Researcher: What surface does this nanobody cover on its target, pyruvate carboxylase subunit B from Euryarchaeota?

The target sequence is: MPERILRAPIPGIVQSIVVKEGQNVKFGETVVFINVMKMENPVAANANGKIKKVLVKEWDEIHYGDPLFIIEEK

The starting nanobody is: QVQLVESGGGLVQPGGSLRLSCAASGSTSGVIMYGWYRQAPGEQRESVASMLNDGITVYADSVKGRFTISRDNAKNTVALQMNSLKPEDTAVYYCHAYERRGRRRSHYWGQGTQVTVSS

Co-folded model of the target and the binder:
Amino acid sequence: MPERILRAPIPGIVQSIVVKEGQNVKFGETVVFINVMKMENPVAANANGKIKKVLVKEWDEIHYGDPLFIIEEK
Amino acid sequence: QVQLVESGGGLVQPGGSLRLSCAASGSTSGVIMYGWYRQAPGEQRESVASMLNDGITVYADSVKGRFTISRDNAKNTVALQMNSLKPEDTAVYYCHAYERRGRRRSHYWGQGTQVTVSS
């Protein structure tokens, strides 16, 4: 089963991470909120599968394209 | 703060193999992921393979089963073994390092090495 990297679609500050390593997710399910100019932006899972790795913490400064999660696709 | 130097590119026939190597130097303790990207003329740079410090690897669908990323921690080198090469693999290949220092992230790139797959 291939691992996928979910990358930041926007720059910003990580506001809240709403999943944990080991958690199952579906394509389109919100996994993290990134604050951009005081606006909270949801970022969705790019695969059905399990969160294998969380690569960010709250308050991290994220650029476009930065890796956020590793998802083990099922 | 991290310097990356690629080597091993060249001209190879379809079906052939090539091994790319990347030497990392400087302050590398904060690097959490090494990888290889490639860029063909007229295309966006794309991720090919990545490796986290704990050994987790991620591959682009187009290279799975043909390419293998590996790391020699003693020499601070990252390699990409490329087998069953196709003309569509022709690109400049870049070594990449992703660093985390506190809340900040940095990306480091090598100068690139050309891989050409042609008969």
């Amino acid at each position: 089963m291939p691992e996928r990297i979910l990358r930041a679609p926007i720059p910003g500050i990580v506001q809240s991470i709403v999943v944990k390593e080991g958690q199952n997710v579906k394509f389109g399910e919100t996994v993290v909120f990134i604050n951009v100019m005081k606006m909270e932006n949801p970022v969705a899972a790019n695969a059905n599968g399990k969160i294998k790795k969380v690569l960010v913490k709250e308050w991290d400064e994220i650029h476009y394209g930065d890796p956020l999660f590793i998802i083990e696709e099922k | 703060q991290v310097q990356l130097v690629e080597s091993g590119g060249g001209l190879v026939q379809p079906g052939g193999s090539l091994r790319l190597s990347c030497a990392a130097s400087g302050s590398t303790s904060g690097v959490i992921m090494y990888g290889w990207y490639r860029q063909a003329p007229g295309e966006q740079r794309e991720s090919v393979a990545s490796m986290l410090n704990d050994g987790i690897t991620v591959y682009a669908d187009s290279v799975k089963g043909r390419f293998t990323i590996s790391r020699d921690n003693a020499k601070n080198t990252v390699a990409l073994q490329m087998n069953s090469l196709k003309p569509e693999d022709t690109a400049v290949y870049y070594c990449h390092a992703y660093e985390r220092r506190g809340r900040r992230r940095s990306h480091y790139w090598g100068q690139g090495t050309q891989v050409t797959v042609s008969s």

Modeller: It covers strands bearing Ile5, Arg7, Lys53, Asp60, Glu61 and Ile70, and a loop carrying Asp66 and Pro67. Numbering is sequential along each chain, without an antibody scheme. All structures and binding effects here are computed estimates that experiments would need to confirm.

Researcher: What do the binder changes V58M and R105K do?

Modeller: Predicted binding is weaker, so the starting nanobody remains the working design. In CDR2, Met58 keeps valine's contacts with target Glu3 and Ile5 and adds Ile70. In CDR3, Lys105 retains the salt bridge to target Asp60 but loses arginine's packing and its hydrogen bond to the Leu55 backbone.

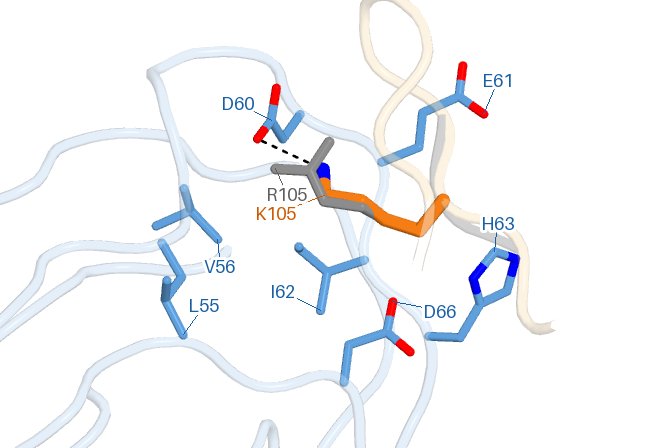
R105K near target Leu55, Asp60 and Asp66, with the old side chain gray, the new one orange and target residues blue. Here and below, any dashes link polar atoms that lie close in one sampled model; the text counts only contacts that most of the models share.

Researcher: And R103F with H107R, both in CDR3?

Modeller: The modelled interface deteriorates sharply. Phe103 still meets target Trp59 but loses Asp60 and the backbone hydrogen bond with Glu61. Arg107 replaces histidine's hydrogen bond to target Asp66 with a salt bridge. The binder shifts, gaining some contacts but giving up packing against target Lys52, Pro67 and Ile70.

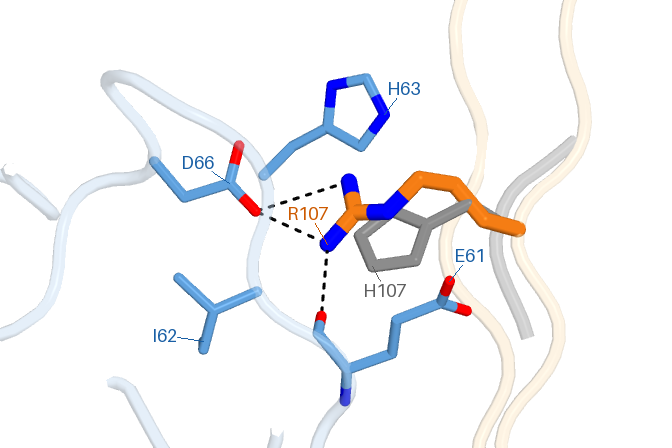
H107R near target Glu61, His63 and Asp66, with the old binder laid onto the new pose.

Researcher: What about M33Y and S50G?

Modeller: They are predicted to weaken binding greatly. Met33 in CDR1 rests against target Ile5 and Pro67, while Ser50 in CDR2 grazes Ile5 and Arg7. Tyrosine might crowd that spot, but this candidate cannot be placed reliably.

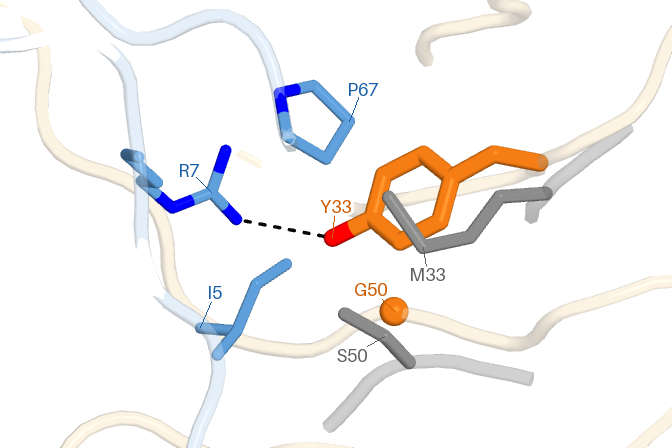
M33Y and S50G beside target Ile5, Arg7 and Pro67.

Researcher: How about Y59F with G102A?

Modeller: Predicted binding is essentially unchanged, and neither is kept. Binder position 59 goes from no steady contact to brushing target Met1, and Ala102, like glycine, only skims target Asp60.

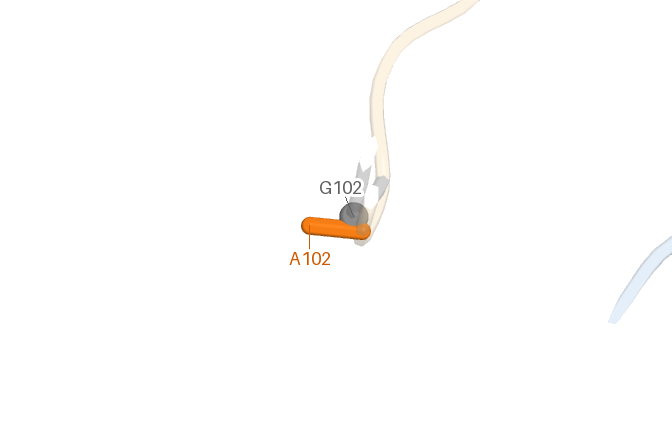
G102A, with no target residue close enough to draw.

Researcher: What happens with Y98I and H107R?

Modeller: The modelled interaction gets much weaker. Tyr98 in CDR3 lies against target Asp66 and Pro67, whereas isoleucine reaches only Pro67. Arg107 pairs with target Asp66 but brings positive charge near Arg7.

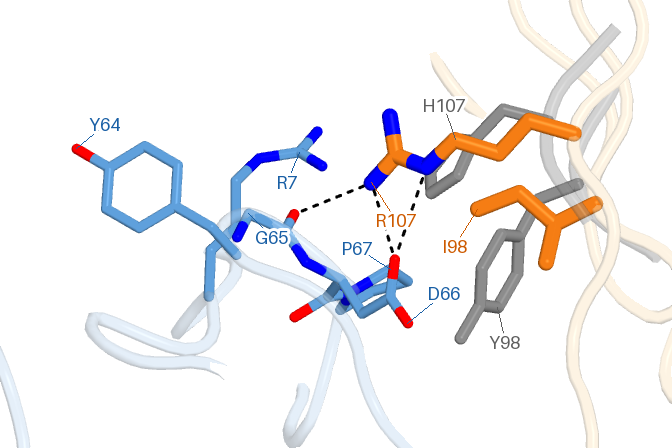
H107R and Y98I near target Arg7, Asp66 and Pro67.

Researcher: And R103M with R104G?

Modeller: Predicted binding is weaker. Met103 keeps target Trp59 and the backbone bond to Glu61 but loses Asp60. Gly104 gives up arginine's packing and salt bridge with target Glu61. Either change could be responsible.

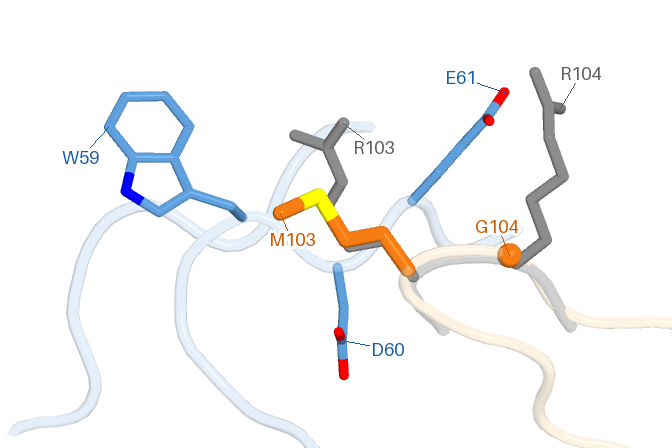
R103M and R104G beside target Trp59, Asp60 and Glu61.

Researcher: What do D54W and Y98H give?

Modeller: The modelled interface deteriorates badly. Tryptophan cannot reproduce the salt bridge from binder Asp54 to target Lys53, and histidine offers a smaller ring where Tyr98 meets target Asp66 and Pro67. The new contacts are too uncertain to describe.

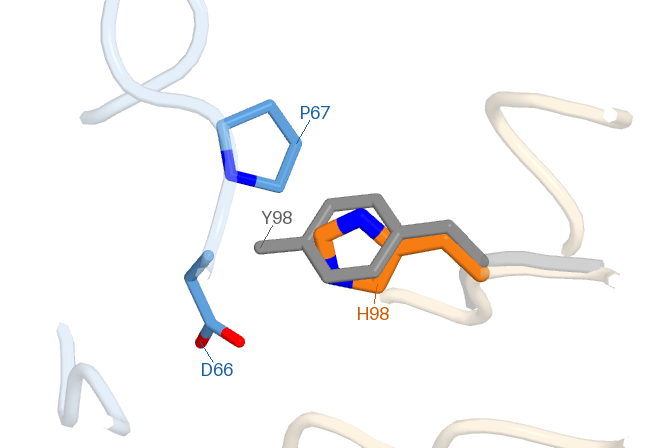
Y98H laid onto the earlier pose, near target Asp66 and Pro67.

Researcher: How do Y98K and R100K fare?

Modeller: Predicted binding is far weaker, with no dependable placement. Lys98 lacks the aromatic ring that covers target Pro67, while Lys100 preserves a positive charge that, in the working design, sits near target Lys57.

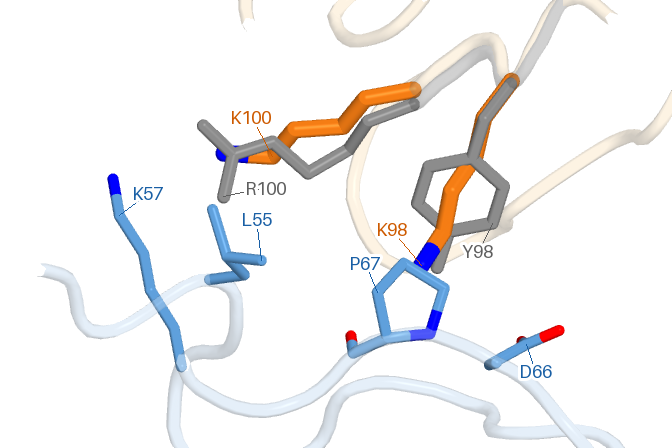
Y98K and R100K laid onto the earlier pose, near target Lys57, Asp66 and Pro67.

Researcher: And S50V with Y98G?

Modeller: This pair is predicted to weaken binding severely, leaving the pose uncertain. Valine replaces a serine that hardly reaches the target, while glycine removes the side chain lying on target Asp66 and Pro67. Tyr98 probably matters, though it is never changed alone.

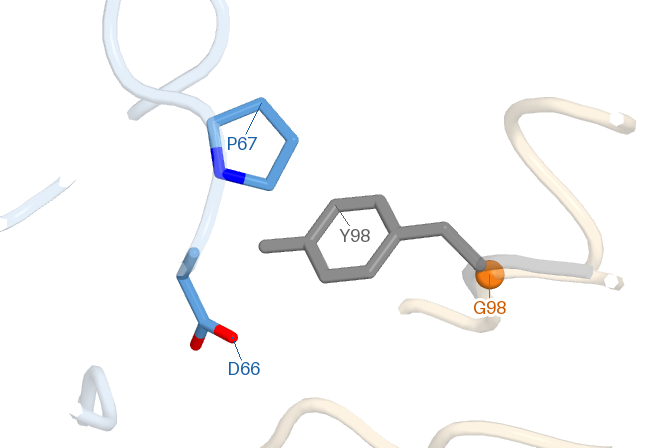
Y98G beside target Asp66 and Pro67.

Researcher: What about S50E with H107R?

Modeller: The modelled interface improves, and this candidate becomes the working design. Where serine makes only glancing contact, Glu50 lies against target Ile5 and forms a salt bridge with Arg7. Arg107 bonds to target Asp66 and the Gly65 backbone, though close to Arg7. Since H107R also appears in candidates with much weaker predicted binding, Glu50 is the likelier contributor.

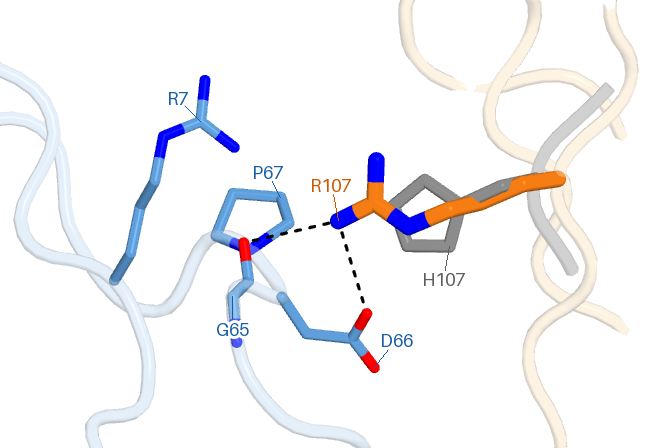
H107R near target Arg7, Gly65 and Asp66.

Researcher: From there, what do I56E and R105L do?

Modeller: The modelled interaction gets far weaker. Glu56 keeps isoleucine's packing and adds a salt bridge to target Lys52, but approaches the like-charged Glu3. Leu105 touches target Asp66 but cannot supply arginine's salt bridge to Asp60 or hydrogen bond to Leu55.

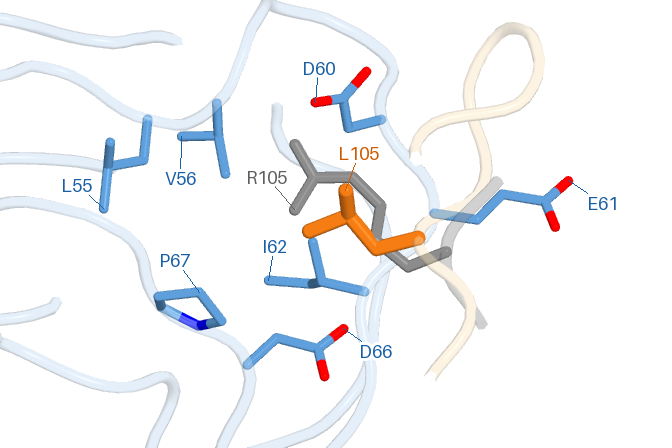
R105L near target Leu55, Asp60 and Asp66.

Researcher: And E50R with R103Y?

Modeller: Predicted binding is much weaker, and no trustworthy pose emerges. Arg50 would face target Arg7 with a like charge, plausibly turning attraction into repulsion. Replacing Arg103, which lies along target Trp59, may also contribute.

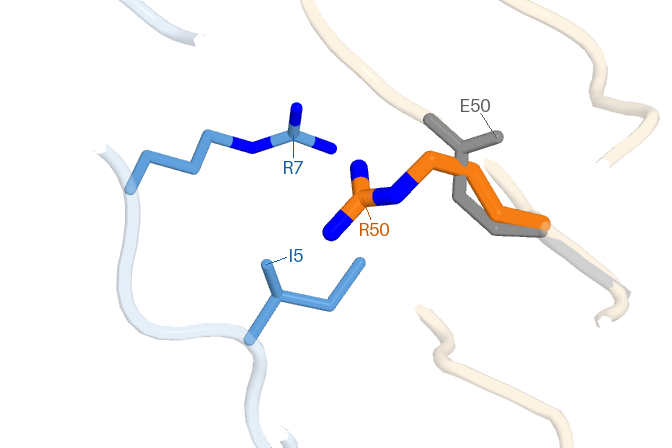
E50R laid onto the earlier pose, near target Ile5 and Arg7.

Researcher: What about E50K with R103L?

Modeller: These too are predicted to weaken binding greatly. The new contacts are unresolved, but lysine likewise removes the acidic partner of target Arg7. The accompanying loss of binder Arg103 again prevents a clean attribution.

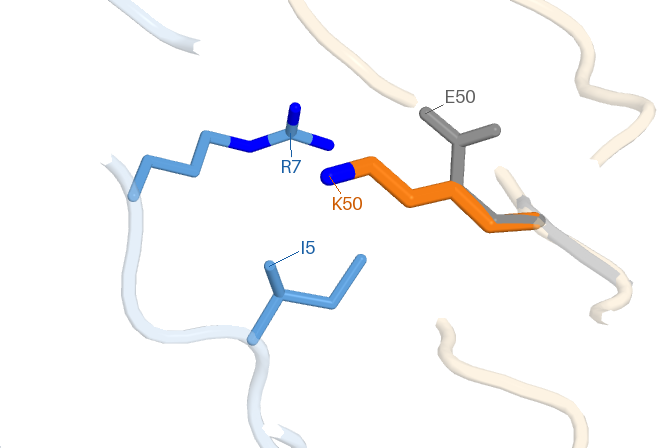
E50K laid onto the earlier pose, near target Ile5 and Arg7.

Researcher: How do L52I and R107G compare?

Modeller: The modelled interaction stays about level, so the working design stands. Ile52 covers target Lys53 and Ile70 as leucine does. Gly107 sheds the bonds to target Gly65 and Asp66 along with the charge near Arg7, effects that may cancel.

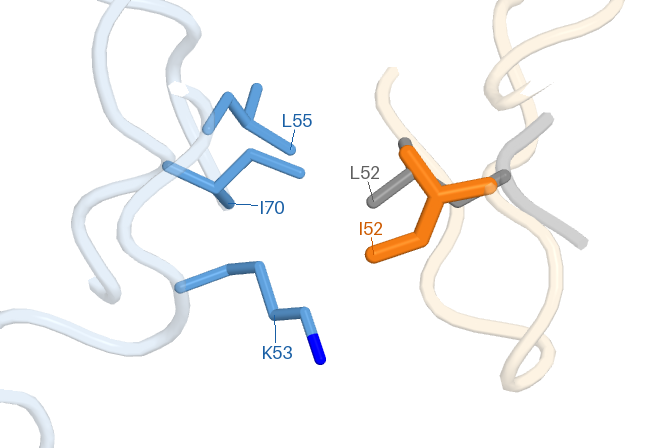
L52I beside target Lys53, Leu55 and Ile70.

Researcher: And V58M with R104I?

Modeller: The modelled interface deteriorates markedly. Met58 keeps target Glu3, Ile5 and Ile70 but loses Arg4, which valine touches in the working design. Ile104 still meets target Glu61, without arginine's salt bridge.

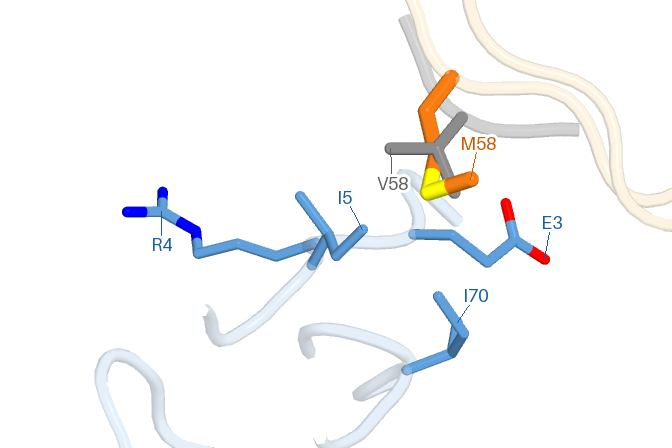
V58M near target Glu3, Arg4, Ile5 and Ile70.

Researcher: What do R104N and R107Q give?

Modeller: Predicted binding is stronger, and both enter the working design. Their own contacts do not readily explain it: the salt bridges to target Glu61 and Asp66 disappear. Removing positive charge near target Arg7 may help. So may the rearrangement of binder Arg100, which leaves target Lys57 for Asp60 and the Glu61 backbone.

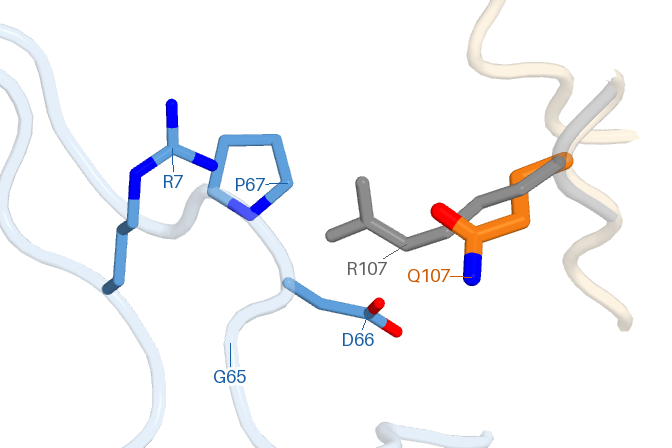
R107Q near target Arg7, Gly65 and Asp66.

Researcher: How about I56Q with R105E?

Modeller: The modelled interaction gets much weaker. Gln56 preserves isoleucine's packing and adds a hydrogen bond to target Lys52. In the working design, Arg105 now bonds to target His63 and Asp66. Glutamate keeps the His63 hydrogen bond but replaces the Asp66 salt bridge with like charges, the likely cost.

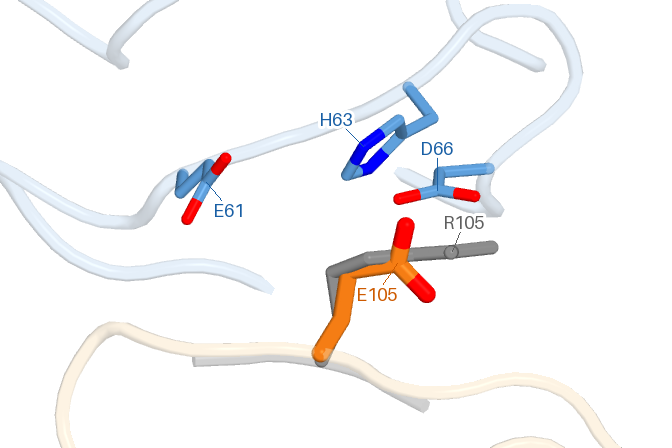
R105E near target Glu61, His63 and Asp66.

Researcher: Which design is best overall?

Modeller: The one carrying S50E, R104N and H107Q, whose predicted binding is far stronger than the starting nanobody's, with a confidently modelled interface.

Its sequence is: QVQLVESGGGLVQPGGSLRLSCAASGSTSGVIMYGWYRQAPGEQRESVAEMLNDGITVYADSVKGRFTISRDNAKNTVALQMNSLKPEDTAVYYCHAYERRGRNRSQYWGQGTQVTVSS

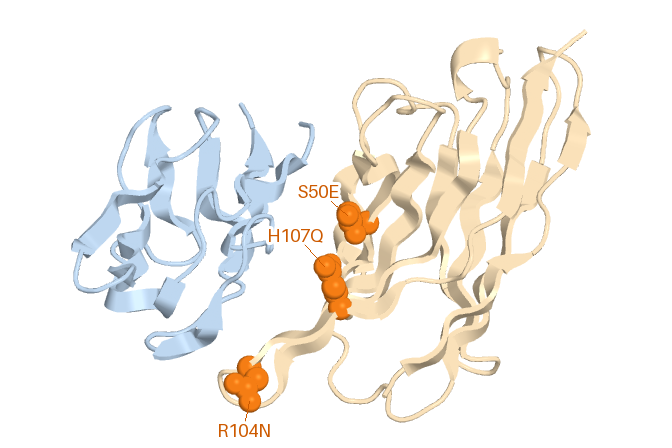
The whole final complex, with the target pale blue, the binder pale orange and side chains that differ from the start as orange spheres.

Researcher: What does this target want from a binder?

Modeller: The changes come in pairs, so single-position preferences are inferences. The predictions favor binder acids facing the target's basic residues: Glu50 at Arg7, Asp54 at Lys53 and Asp61 at Arg4. Hydrophobic Met33, Leu52, Ile56 and Val58 cover the area around target Ile5, Lys53 and Ile70, and aromatic Tyr98 covers target Asp66 and Pro67. Binder Arg100 and Arg105 pair with target Asp60 and Asp66, while Arg103 lies against target Trp59 and bonds to Glu61 backbone to backbone.

Binder positions 104 and 107 can be neutral and polar, despite the salt bridges this sacrifices. The predictions argue against positive charge at 50, methionine at 58, and replacing Tyr98, Arg103 or Arg105.